Stepwise substitution of an antibody Fv against a T20D4.11-like domain protein from Caenorhabditis briggsae

The target was a T20D4.11-like domain-containing protein from the nematode Caenorhabditis briggsae; the sequence used may be one domain of it. The binder was an antibody Fv, a heavy-chain variable domain paired with a light-chain variable domain. Residues are numbered sequentially along each chain, not by an antibody numbering scheme.

Target sequence: MRKINTTCTDFLKCATKFKCGRTRKDVEEINKAVTLCDFHAFHLSPGWLDCVEKLDTTCVREWDPFPDLEGTEEENTVKQKEACRNFFGKDNCMEKEMLDMCSLDLWEDIRKHYLATNKVIKACDFD

Starting antibody, heavy chain then light chain: VH: QVQLKQSGPGLVQPGGSLSITCTVSGFSLTSYGVHWVRQSPGKGLEWLGVIYMYDTIKYNTPFTSRLSINKDNSKSQVFFKMNSLQSNDTAIYYCARSDYRYPHILEYWGQGTLVTVSA VL: DIQMTQSPVILSVSPGERVSFSCRASQSISNQLHWYQQRTNGSPRLLIKYATQSVSGIPSRFSGSGSGTDFTLSINSVESEDIADYYCQQSLQALLTFGAGTKLELK

Folding the sequences together gives this model.
């Protein structure tokens, strides 16, 4: 995923044109790729970068909603459960800090991108 | 109607302390941050600090050691205290409420409190 | 710290004229620039947010433009009630800074 940044930029420019005439399943796969590319591009946006510059807290440094799962099955299950419990930081601290120090608009964008990415990779079940 | 009312003017001896209460109405301190700004002939408008709606507090760097901002949400009051005042701290001190969506835009201002540090 | 430089120090104009206030940032602040008016013995009043966005209750003769480092506040037809000091303020950094102001006076 990290090594597709340049490819992702080129893909996003063309993605709308490639949906025409395709099956529903093909369009779903394209939309998943668009969602992941949008997530990556969001973290390069001026809004994100300006906000993160204002945040220098334990909350933002420990925030890891999509952790690397490179351990045993038992270790990964524990790690994933903890990440889902703290999806927006311990005690929802990412929301609170971004509303206090960045903006409501940015928080809504962050929430949208992270929840959309979660649905694509199926990391957390929030029902 | 949104209002920020500040406690009256102050005369402070050099080395003394300043306390200002900003009493707000027409909004909740749980939904908006309140900033403090002072205005002097020598330095113009100078941002001092803020207490945000979720209680994060930030101070301008030169004031960190001598400034304290607190609030009481149930009383709709924000408290400003500054220690070790000198003559160059003579200024008009304002409290100001943030914009609804953007916490670093100062939408409504108090009437100001003139603070004089006598020689 | 981001320094905000306003020019000129004083603007003298006749009623009905168009006037422009300049604000320059020491580094790019994208659109995170806000304008305030302060009448004699009054508190600052928000006029323009995010360089160009209108504020409810502010006359439409006030407008803002610019991005990056160079910003302009304009009054398209000055009225006597516009006699005041005008300040810009950046919000890119949490350490907020203001310009020194421009005084508008009428001839």
């Amino acid at each position: 995923m990290r090594k597709i940044n340049t490819t992702c930029t080129d893909f996003l420019k063309c993605a709308t044109k490639f949906k025409c005439g395709r099956t529903r399943k093909d369009v779903e796969e394209i939309n998943k790729a668009v969602t992941l590319c949008d997530f990556h591009a969001f973290h390069l946006s001026p809004g994100w970068l300006d906000c993160v510059e204002k945040l220098d807290t334990t909350c933002v440094r420990e925030w890891d909603p999509f952790p690397d799962l490179e351990g045993t099955e038992e270790e990964n299950t524990v790690k994933q459960k903890e990440a889902c419990r703290n999806f927006f930081g311990k005690d929802n601290c990412m929301e609170k800090e971004m509303l206090d120090m960045c903006s409501l608009d940015l928080w809504e964008d962050i929430r949208k991108h992270y929840l959309a990415t979660n649905k694509v990779i199926k990391a957390c079940d929030f029902d | 109607q949104v209002q920020l009312k500040q406690s009256g003017p102050g005369l402070v001896q050099p080395g003394g302390s300043l306390s200002i209460t900003c009493t707000v109405s027409g909004f909740s301190l749980t939904s908006y941050g309140v900033h403090w700004v002072r205005q002097s002939p020598g330095k113009g408008l100078e941002w001092l600090g803020v207490i945000y709606m979720y209680d994060t507090i930030k101070y301008n760097t030169p004031f960190t050691s001598r400034l304290s901002i607190n609030k009481d949400n149930s009383k709709s009051q924000v408290f400003f205290k500054m220690n070790s005042l000198q003559s160059n701290d003579t200024a008009i001190y304002y409290c100001a409420r943030s914009d609804y969506r953007y916490p670093h835009i100062l939408e409504y201002w108090g009437q100001g409190t003139l603070v004089t540090v006598s020689a | 710290d981001i320094q905000m430089t306003q020019s000129p120090v004083i603007l003298s104009v006749s009623p009905g004229e168009r006037v422009s206030f300049s604000c320059r940032a020491s580094q790019s602040i994208s659109n995170q620039l806000h304008w305030y008016q302060q009448r004699t013995n009054g508190s600052p009043r928000l006029l323009i947010k995010y360089a160009t966005q209108s504020v409810s209750g502010i006359p439409s003769r006030f407008s803002g433009s610019g991005s990056g480092t160079d910003f302009t506040l304009s009054i398209n037809s000055v009225e006597s009630e516009d006699i005041a000091d005008y300040y810009c303020q950046q919000s890119l950094q949490a350490l907020l800074t203001f310009g020194a102001g421009t005084k508008l006076e009428l001839k």

The site lay mostly on helices. Target Lys96, Leu99, Asp100, Met101, Cys102, Leu104 and Asp105, with Ser103 in a loop, faced the heavy chain, while target Asp50 and Lys54 lay mainly by the light chain. The surface therefore mixed acidic groups, lysines and greasy side chains. In the starting model, heavy-chain Tyr52, Met53, Tyr54, Thr56 and Lys58 covered the stretch from Lys96 to Met101. Heavy-chain Tyr100, Arg101, Tyr102, Pro103 and His104 reached from there to Asp105 and back to Lys54. Light-chain Gln32, Ser91 and Leu92 met Asp50 and Lys54.

Both the structures and the outcomes were computed, not measured: each change in binding reflects how a structure prediction model scored the variant's interface. Whether any of these antibodies binds in reality is unknown.

Step 1. Heavy-chain Lys58→Arg, Tyr102→Arg and Pro103→Gly were made together, and the variant ranked far lower than the starting design, which was kept. Lys58 had packed on target Met101, Tyr102 had packed on Ser103 and Asp105 with a hydrogen bond to Asp105, and Pro103 had covered Asp100 through Ser103. The model no longer placed the antibody with confidence. Glycine has no side chain with which to replace proline's packing, which may have contributed, but the three effects cannot be separated.

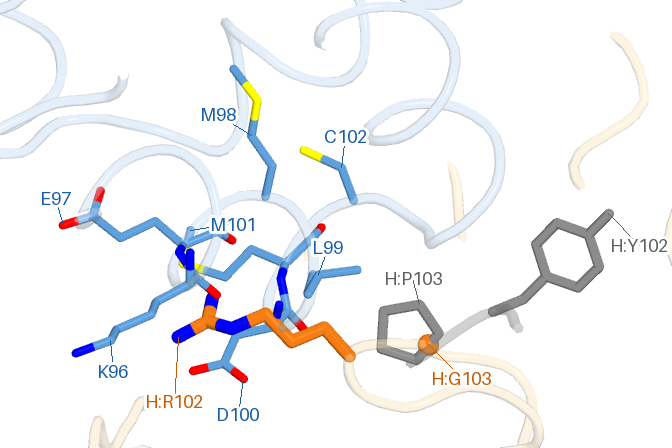
Heavy-chain Tyr102→Arg and Pro103→Gly, laid onto the earlier design's pose near target Asp100, Met101 and Cys102, with old side chains gray, new ones orange and target residues blue. Throughout, dashed lines are the polar contacts of just the one model drawn; a bond that most other predictions lack is treated as absent in the text.

Step 2. Heavy-chain Arg101→Tyr and Glu107→Asp were combined with light-chain Gln93→Arg; predicted binding was greatly reduced and the starting design stayed in place. Arg101 had formed a salt bridge with target Asp105 and packed on Leu104, whereas Glu107 had no steady contact and Gln93 only grazed Lys54. The variant's pose was too uncertain to read new contacts. Tyrosine carries no positive charge to pair with Asp105, a plausible though unisolated part of the loss.

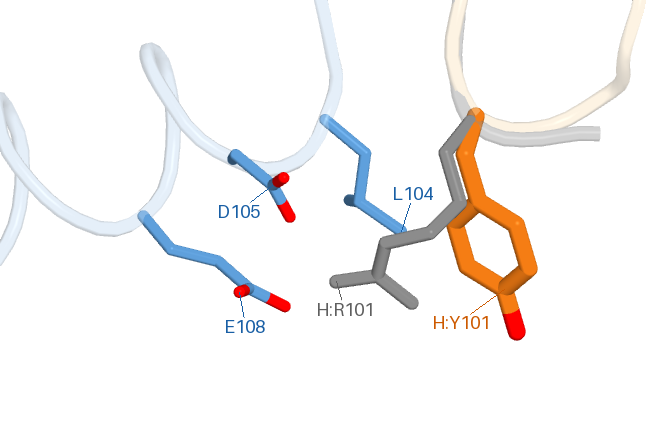
Heavy-chain Arg101→Tyr, laid onto the earlier design's pose, with target Leu104, Asp105 and Glu108.

Step 3. Heavy-chain Tyr102→Met, tested alone, scored far below the best design so far and was not carried forward. Tyr102 had packed on target Ser103 and Asp105 and hydrogen-bonded to Asp105. With methionine, the predicted placement of the antibody became unreliable. Methionine's nonpolar side chain cannot make that hydrogen bond, which probably mattered beside an acidic residue.

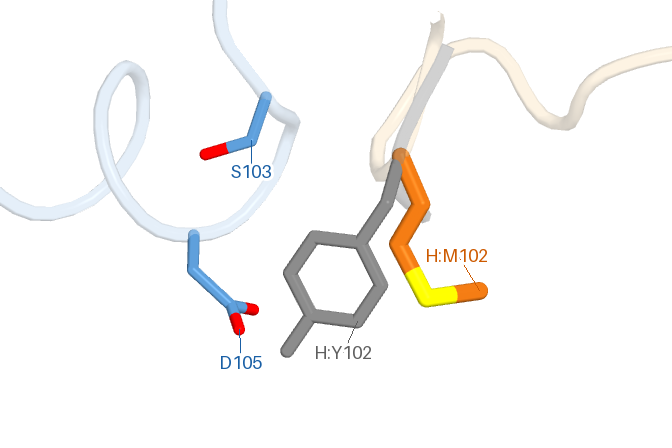
Heavy-chain Tyr102→Met, laid onto the earlier design's pose, with target Ser103 and Asp105.

Step 4. Light-chain Ala94→Tyr left predicted binding about unchanged, so alanine was retained. Ala94 had made only marginal contact with target Lys54, while Tyr94 packed on Met101. The larger aromatic side chain evidently found a surface to lie against, but the added contact brought no clear predicted gain.

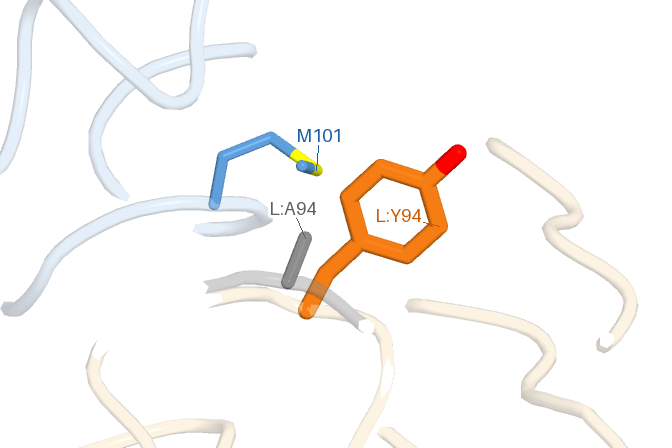
Light-chain Ala94→Tyr, with target Met101.

Step 5. Heavy-chain Met53→Arg improved predicted binding and became the best design so far. Met53 had packed on target Leu99; Arg53 touched Leu99 and Asp100 only lightly. The contact list therefore did not account for the gain by itself. Arginine's positive charge near acidic Asp100 may have helped.

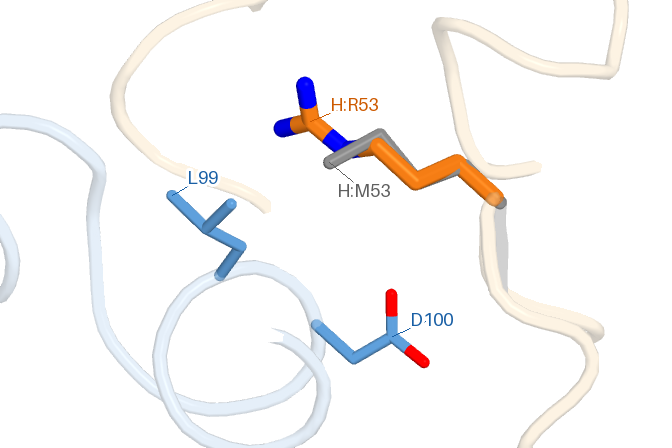
Heavy-chain Met53→Arg, with target Leu99 and Asp100.

Step 6. Heavy-chain Tyr54→Lys and Tyr100→Leu were introduced together into the Arg53 design, and the result ranked far lower, leaving that design in place. Tyr54 had packed on target Lys96, Leu99 and Asp100, with its backbone hydrogen-bonded to Asp100, and Tyr100 had packed on Leu104. Neither new side chain could be assigned a dependable position. Lysine at 54 would put a second positive charge near Lys96, a possible source of repulsion, although the leucine may have contributed too.

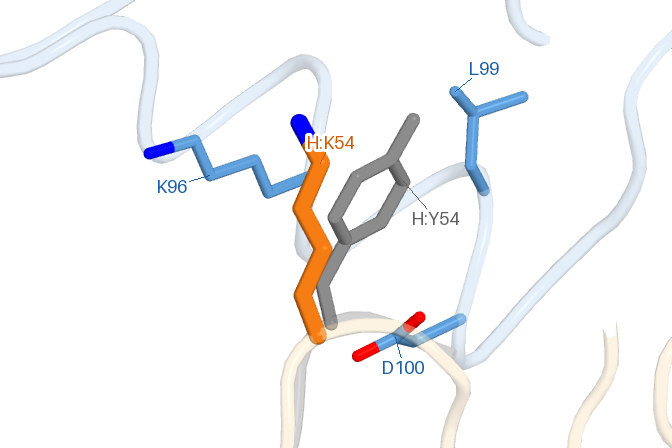
Heavy-chain Tyr54→Lys, laid onto the earlier design's pose, with target Lys96, Leu99 and Asp100.

Step 7. Heavy-chain Tyr54→Phe gave predicted binding essentially level with the best design so far, and tyrosine was kept. Phe54 preserved every listed contact: packing on target Lys96, Leu99 and Asp100, and the backbone hydrogen bond to Asp100. The aromatic ring, rather than the tyrosine hydroxyl, therefore appeared to matter here.

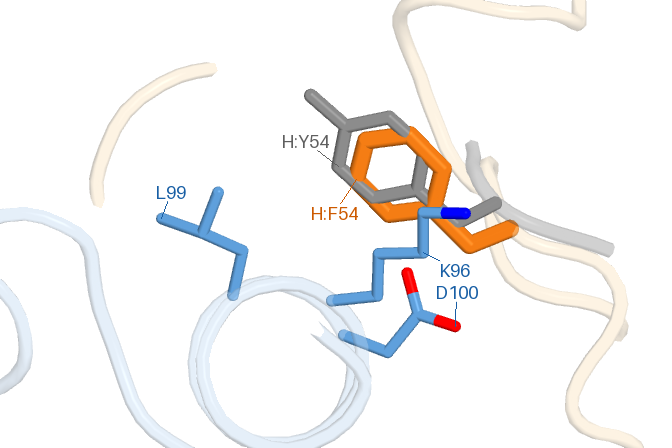
Heavy-chain Tyr54→Phe, with target Lys96, Leu99 and Asp100.

Step 8. Heavy-chain Asp55→Val and Tyr100→Ile were joined by light-chain Gln32→Trp, and the set scored far below the Arg53 design, which remained the reference. Asp55 had made slight contact with target Asp100, Tyr100 had packed on Leu104, and Gln32 had hydrogen-bonded to Asp50. The antibody's predicted position was lost to uncertainty. Tryptophan cannot offer the amide group that glutamine has for Asp50, but the set does not show which change did the harm.

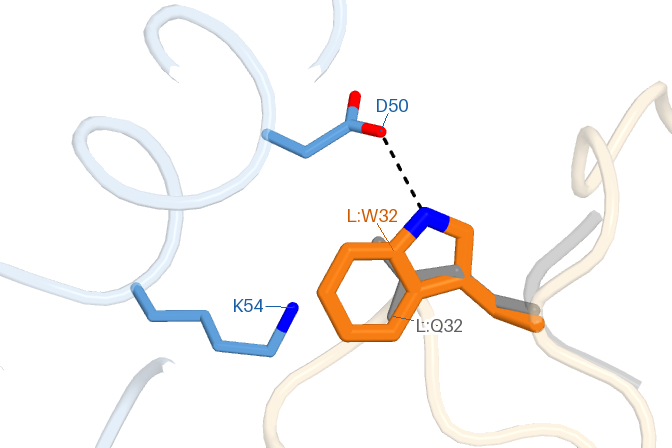
Light-chain Gln32→Trp, with target Asp50 and Lys54.

Step 9. Heavy-chain Tyr102→Asp was paired with light-chain Ala94→Tyr, and the pair ranked higher, so both were carried forward with Arg53. Tyr102 had packed on target Ser103 and Asp105 and hydrogen-bonded to Asp105; Asp102 only skimmed Ser103. Tyr94 again packed on Met101, while the hydrogen bond from the light-chain Ser91 backbone to Lys54 and the packing of Leu92 on Asp50 disappeared. The contacts did not explain the gain. Tyr94 had been neutral alone in step 4, before Arg53 was present, so Asp102 or the combination may have been responsible.

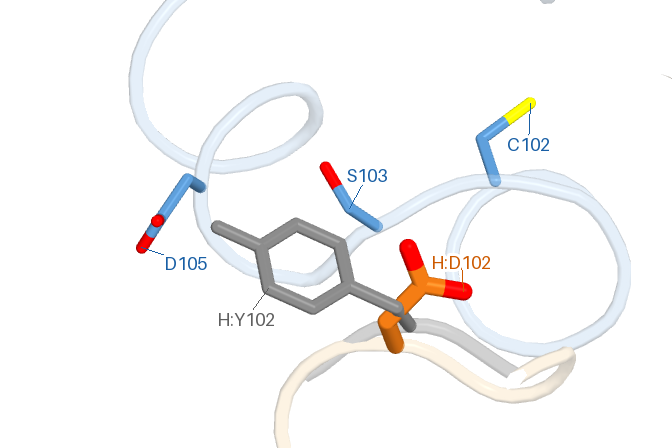
Heavy-chain Tyr102→Asp, with target Cys102, Ser103 and Asp105.

Step 10. Heavy-chain Tyr52→Lys, Arg53→Tyr and Thr56→Phe were made together, and predicted binding fell sharply; the best design so far was unchanged. Tyr52 had packed on target Asp100 and Met101, Arg53 had lightly touched Leu99 and Asp100, and Thr56 had both packed on and hydrogen-bonded to Asp100. No trustworthy arrangement was predicted for the triple variant. Phenylalanine lacks threonine's hydroxyl for bonding to Asp100, one possible cause among three changes.

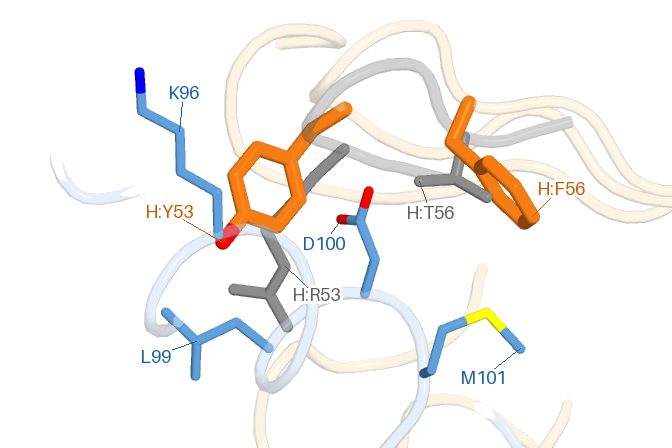
Heavy-chain Arg53→Tyr and Thr56→Phe, laid onto the earlier design's pose, with target Lys96, Leu99, Asp100 and Met101.

Step 11. Heavy-chain Tyr52→Ile, a single substitution, ranked far below the best design so far and was dropped. Tyr52 had packed on both target Asp100 and Met101, but Ile52 packed only on Asp100, and the packing of heavy-chain Pro103 on Cys102 was lost as well. Isoleucine is smaller and lacks an aromatic ring, which probably left Met101 less well covered.

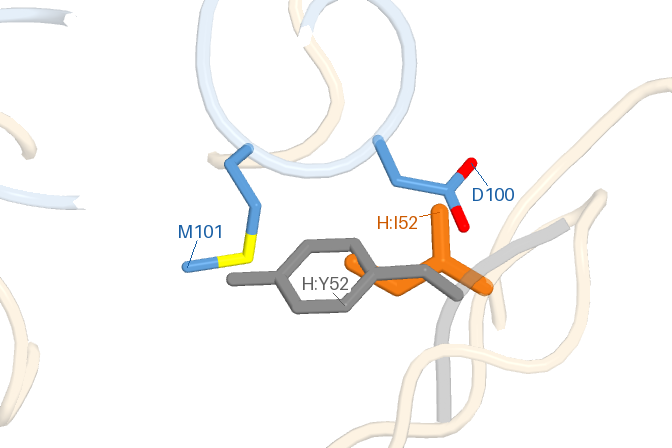
Heavy-chain Tyr52→Ile, with target Asp100 and Met101.

Step 12. Heavy-chain Tyr52→Phe and Ser98→Gly, together with light-chain Leu95→Thr, improved predicted binding, and all three were carried forward. Phe52 kept Tyr52's packing on target Asp100 and Met101, while positions 98 and 95 had no steady target contact before or after. Elsewhere, Arg53 gained a side-chain hydrogen bond to the Leu99 backbone, Thr56 packed on Met101 and His104 on Lys54. Against that, Lys58 lost Met101, Pro103 lost Asp100 and Arg101 lost a salt bridge with Glu108. Keeping an aromatic ring at 52 fits the result, but no single change can be credited.

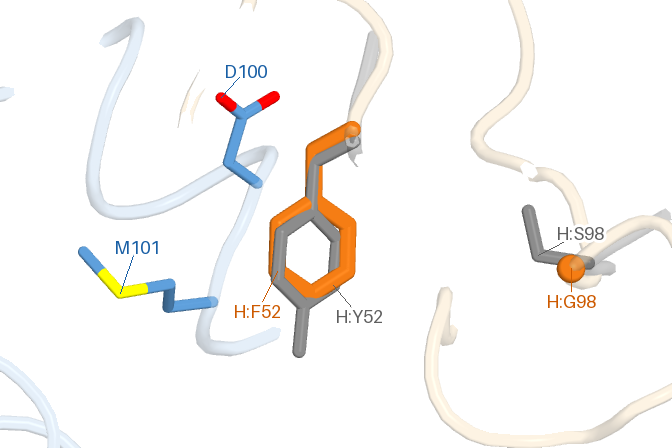
Heavy-chain Tyr52→Phe and Ser98→Gly, with target Asp100 and Met101.

Step 13. Heavy-chain Arg53→Met, Gly98→Ser and Asp102→Asn were made together and scored far lower, so the step 12 design stood. Met53 packed on target Leu99 but gave up Arg53's hydrogen bond to the Leu99 backbone. Residue 98 still had no steady contact, and residue 102 still brushed Cys102 and Ser103. Lys58 and Pro103 regained packing, yet the Thr56 backbone bond to Asp100 and His104's contacts with Met101 were lost. Methionine and asparagine both removed a charge, which may have counted, but the set leaves their shares unknown.

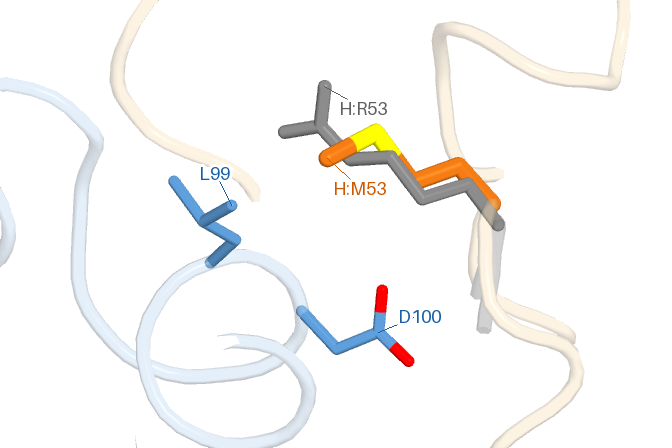
Heavy-chain Arg53→Met, with target Leu99 and Asp100.

Step 14. Heavy-chain Tyr54→Val was combined with Asp102→Gln, and predicted binding was again greatly reduced; neither was kept. Tyr54 had packed on target Lys96, Leu99 and Asp100, and Asp102 had lain loosely against Cys102 and Ser103. The variant's docking could not be predicted with assurance. Valine is much smaller than tyrosine and has no ring, so poorer coverage of that patch is a likely contributor.

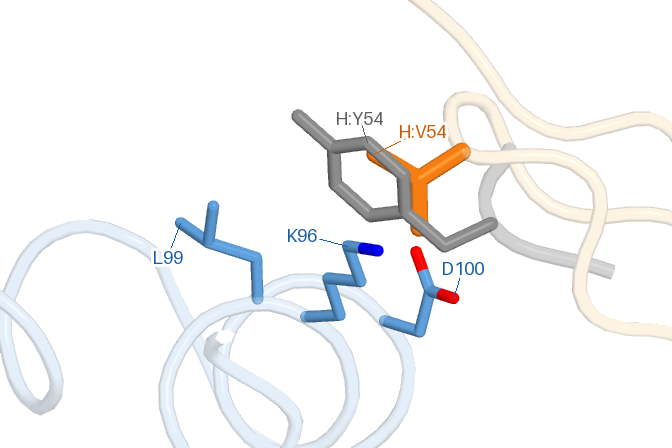
Heavy-chain Tyr54→Val, with target Lys96, Leu99 and Asp100.

Step 15. Heavy-chain Arg53→Lys, Tyr54→Phe and Pro103→Phe were made together, and the variant ranked far below the best design so far, which was retained. Phe54 kept all of Tyr54's contacts, as it had in step 7. Lys53, however, lost the hydrogen bond to the target Leu99 backbone, and although Phe103 packed on Asp100 and Met101, heavy-chain Arg101 lost its contacts with Leu104 and Asp105. The bulk of phenylalanine at 103 may have displaced Arg101, but Lys53 could also have contributed.

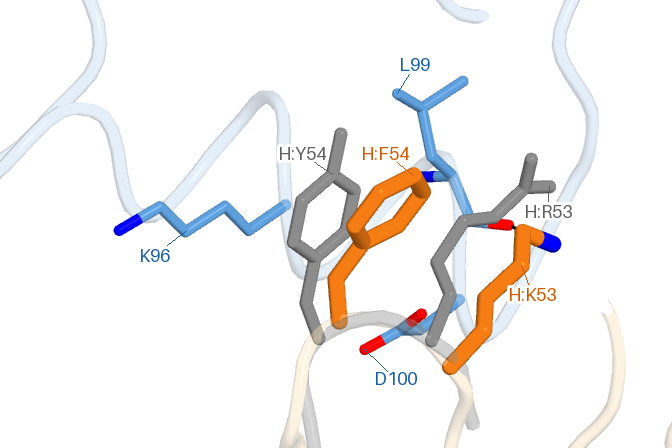
Heavy-chain Tyr54→Phe and Arg53→Lys, with target Lys96, Leu99 and Asp100.

Step 16. Heavy-chain Arg101→Ser and Pro103→Ile were tested as a pair and scored far lower; neither was adopted. Arg101 had packed on target Leu104, shared a backbone-to-backbone hydrogen bond with it and formed a salt bridge with Asp105, while Pro103 had made light contact from Leu99 to Ser103. The model gave no dependable binding arrangement. Serine is short and uncharged, so the lost salt bridge is a reasonable partial explanation.

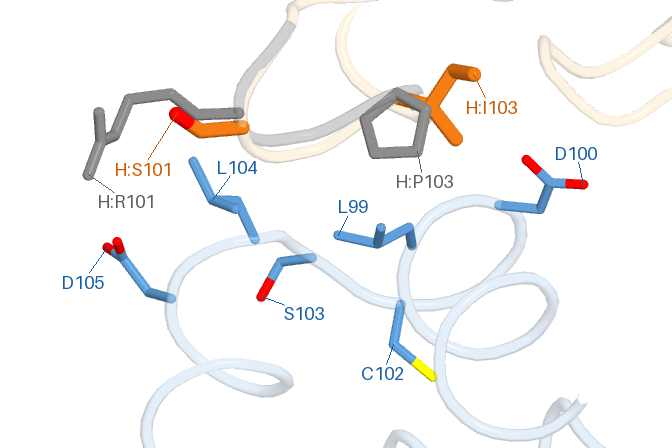
Heavy-chain Arg101→Ser and Pro103→Ile, with target Leu99, Asp100, Cys102, Ser103, Leu104 and Asp105.

The overall best was the step 12 design, predicted to bind far better than the starting antibody. It carried heavy-chain Phe52, Arg53, Gly98 and Asp102, and light-chain Tyr94 and Thr95.

Best design, heavy chain then light chain: VH: QVQLKQSGPGLVQPGGSLSITCTVSGFSLTSYGVHWVRQSPGKGLEWLGVIFRYDTIKYNTPFTSRLSINKDNSKSQVFFKMNSLQSNDTAIYYCARGDYRDPHILEYWGQGTLVTVSA VL: DIQMTQSPVILSVSPGERVSFSCRASQSISNQLHWYQQRTNGSPRLLIKYATQSVSGIPSRFSGSGSGTDFTLSINSVESEDIADYYCQQSLQYTLTFGAGTKLELK

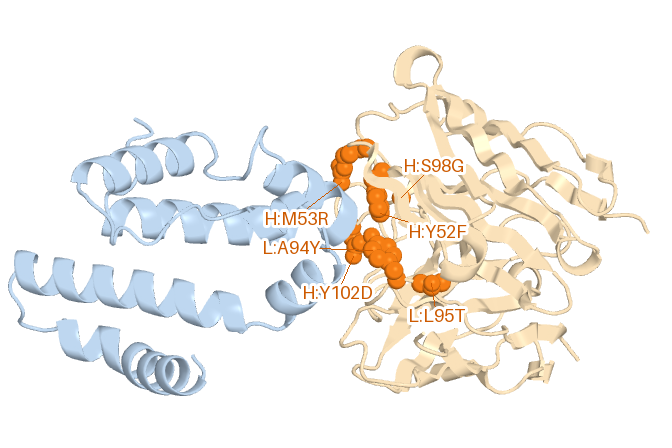
The whole final complex, with the target pale blue, the binder pale orange and the side chains that differ from the start shown as orange spheres.

What this target wants from a binder

The predictions favored aromatic side chains at heavy-chain 52 and 54, set against target Lys96, Leu99, Asp100 and Met101. At 52, isoleucine alone was strongly unfavorable; at 54, phenylalanine matched tyrosine, while lysine and valine appeared only in losing combinations. Tyrosine at heavy-chain 100, packed on Leu104, also looked worth keeping, although leucine and isoleucine were never tested there alone.

Arginine was favored at heavy-chain 53, where it improved on methionine by itself, and at 101, where it paired with Asp105. Every replacement for Arg101 came in a losing set. Thr56, close to Asp100, and Pro103 are best left alone on the same incomplete evidence.

Heavy-chain 102 was sensitive but less easily explained: methionine alone was strongly unfavorable, and aspartate was part of an improved pair despite making little contact. On the light chain, Ser91 and Leu92 held Lys54 through their backbones, and Tyr94 was tolerated. The predictions advise against trading the aromatic residues for small or charged ones, or removing the arginine that faces Asp105.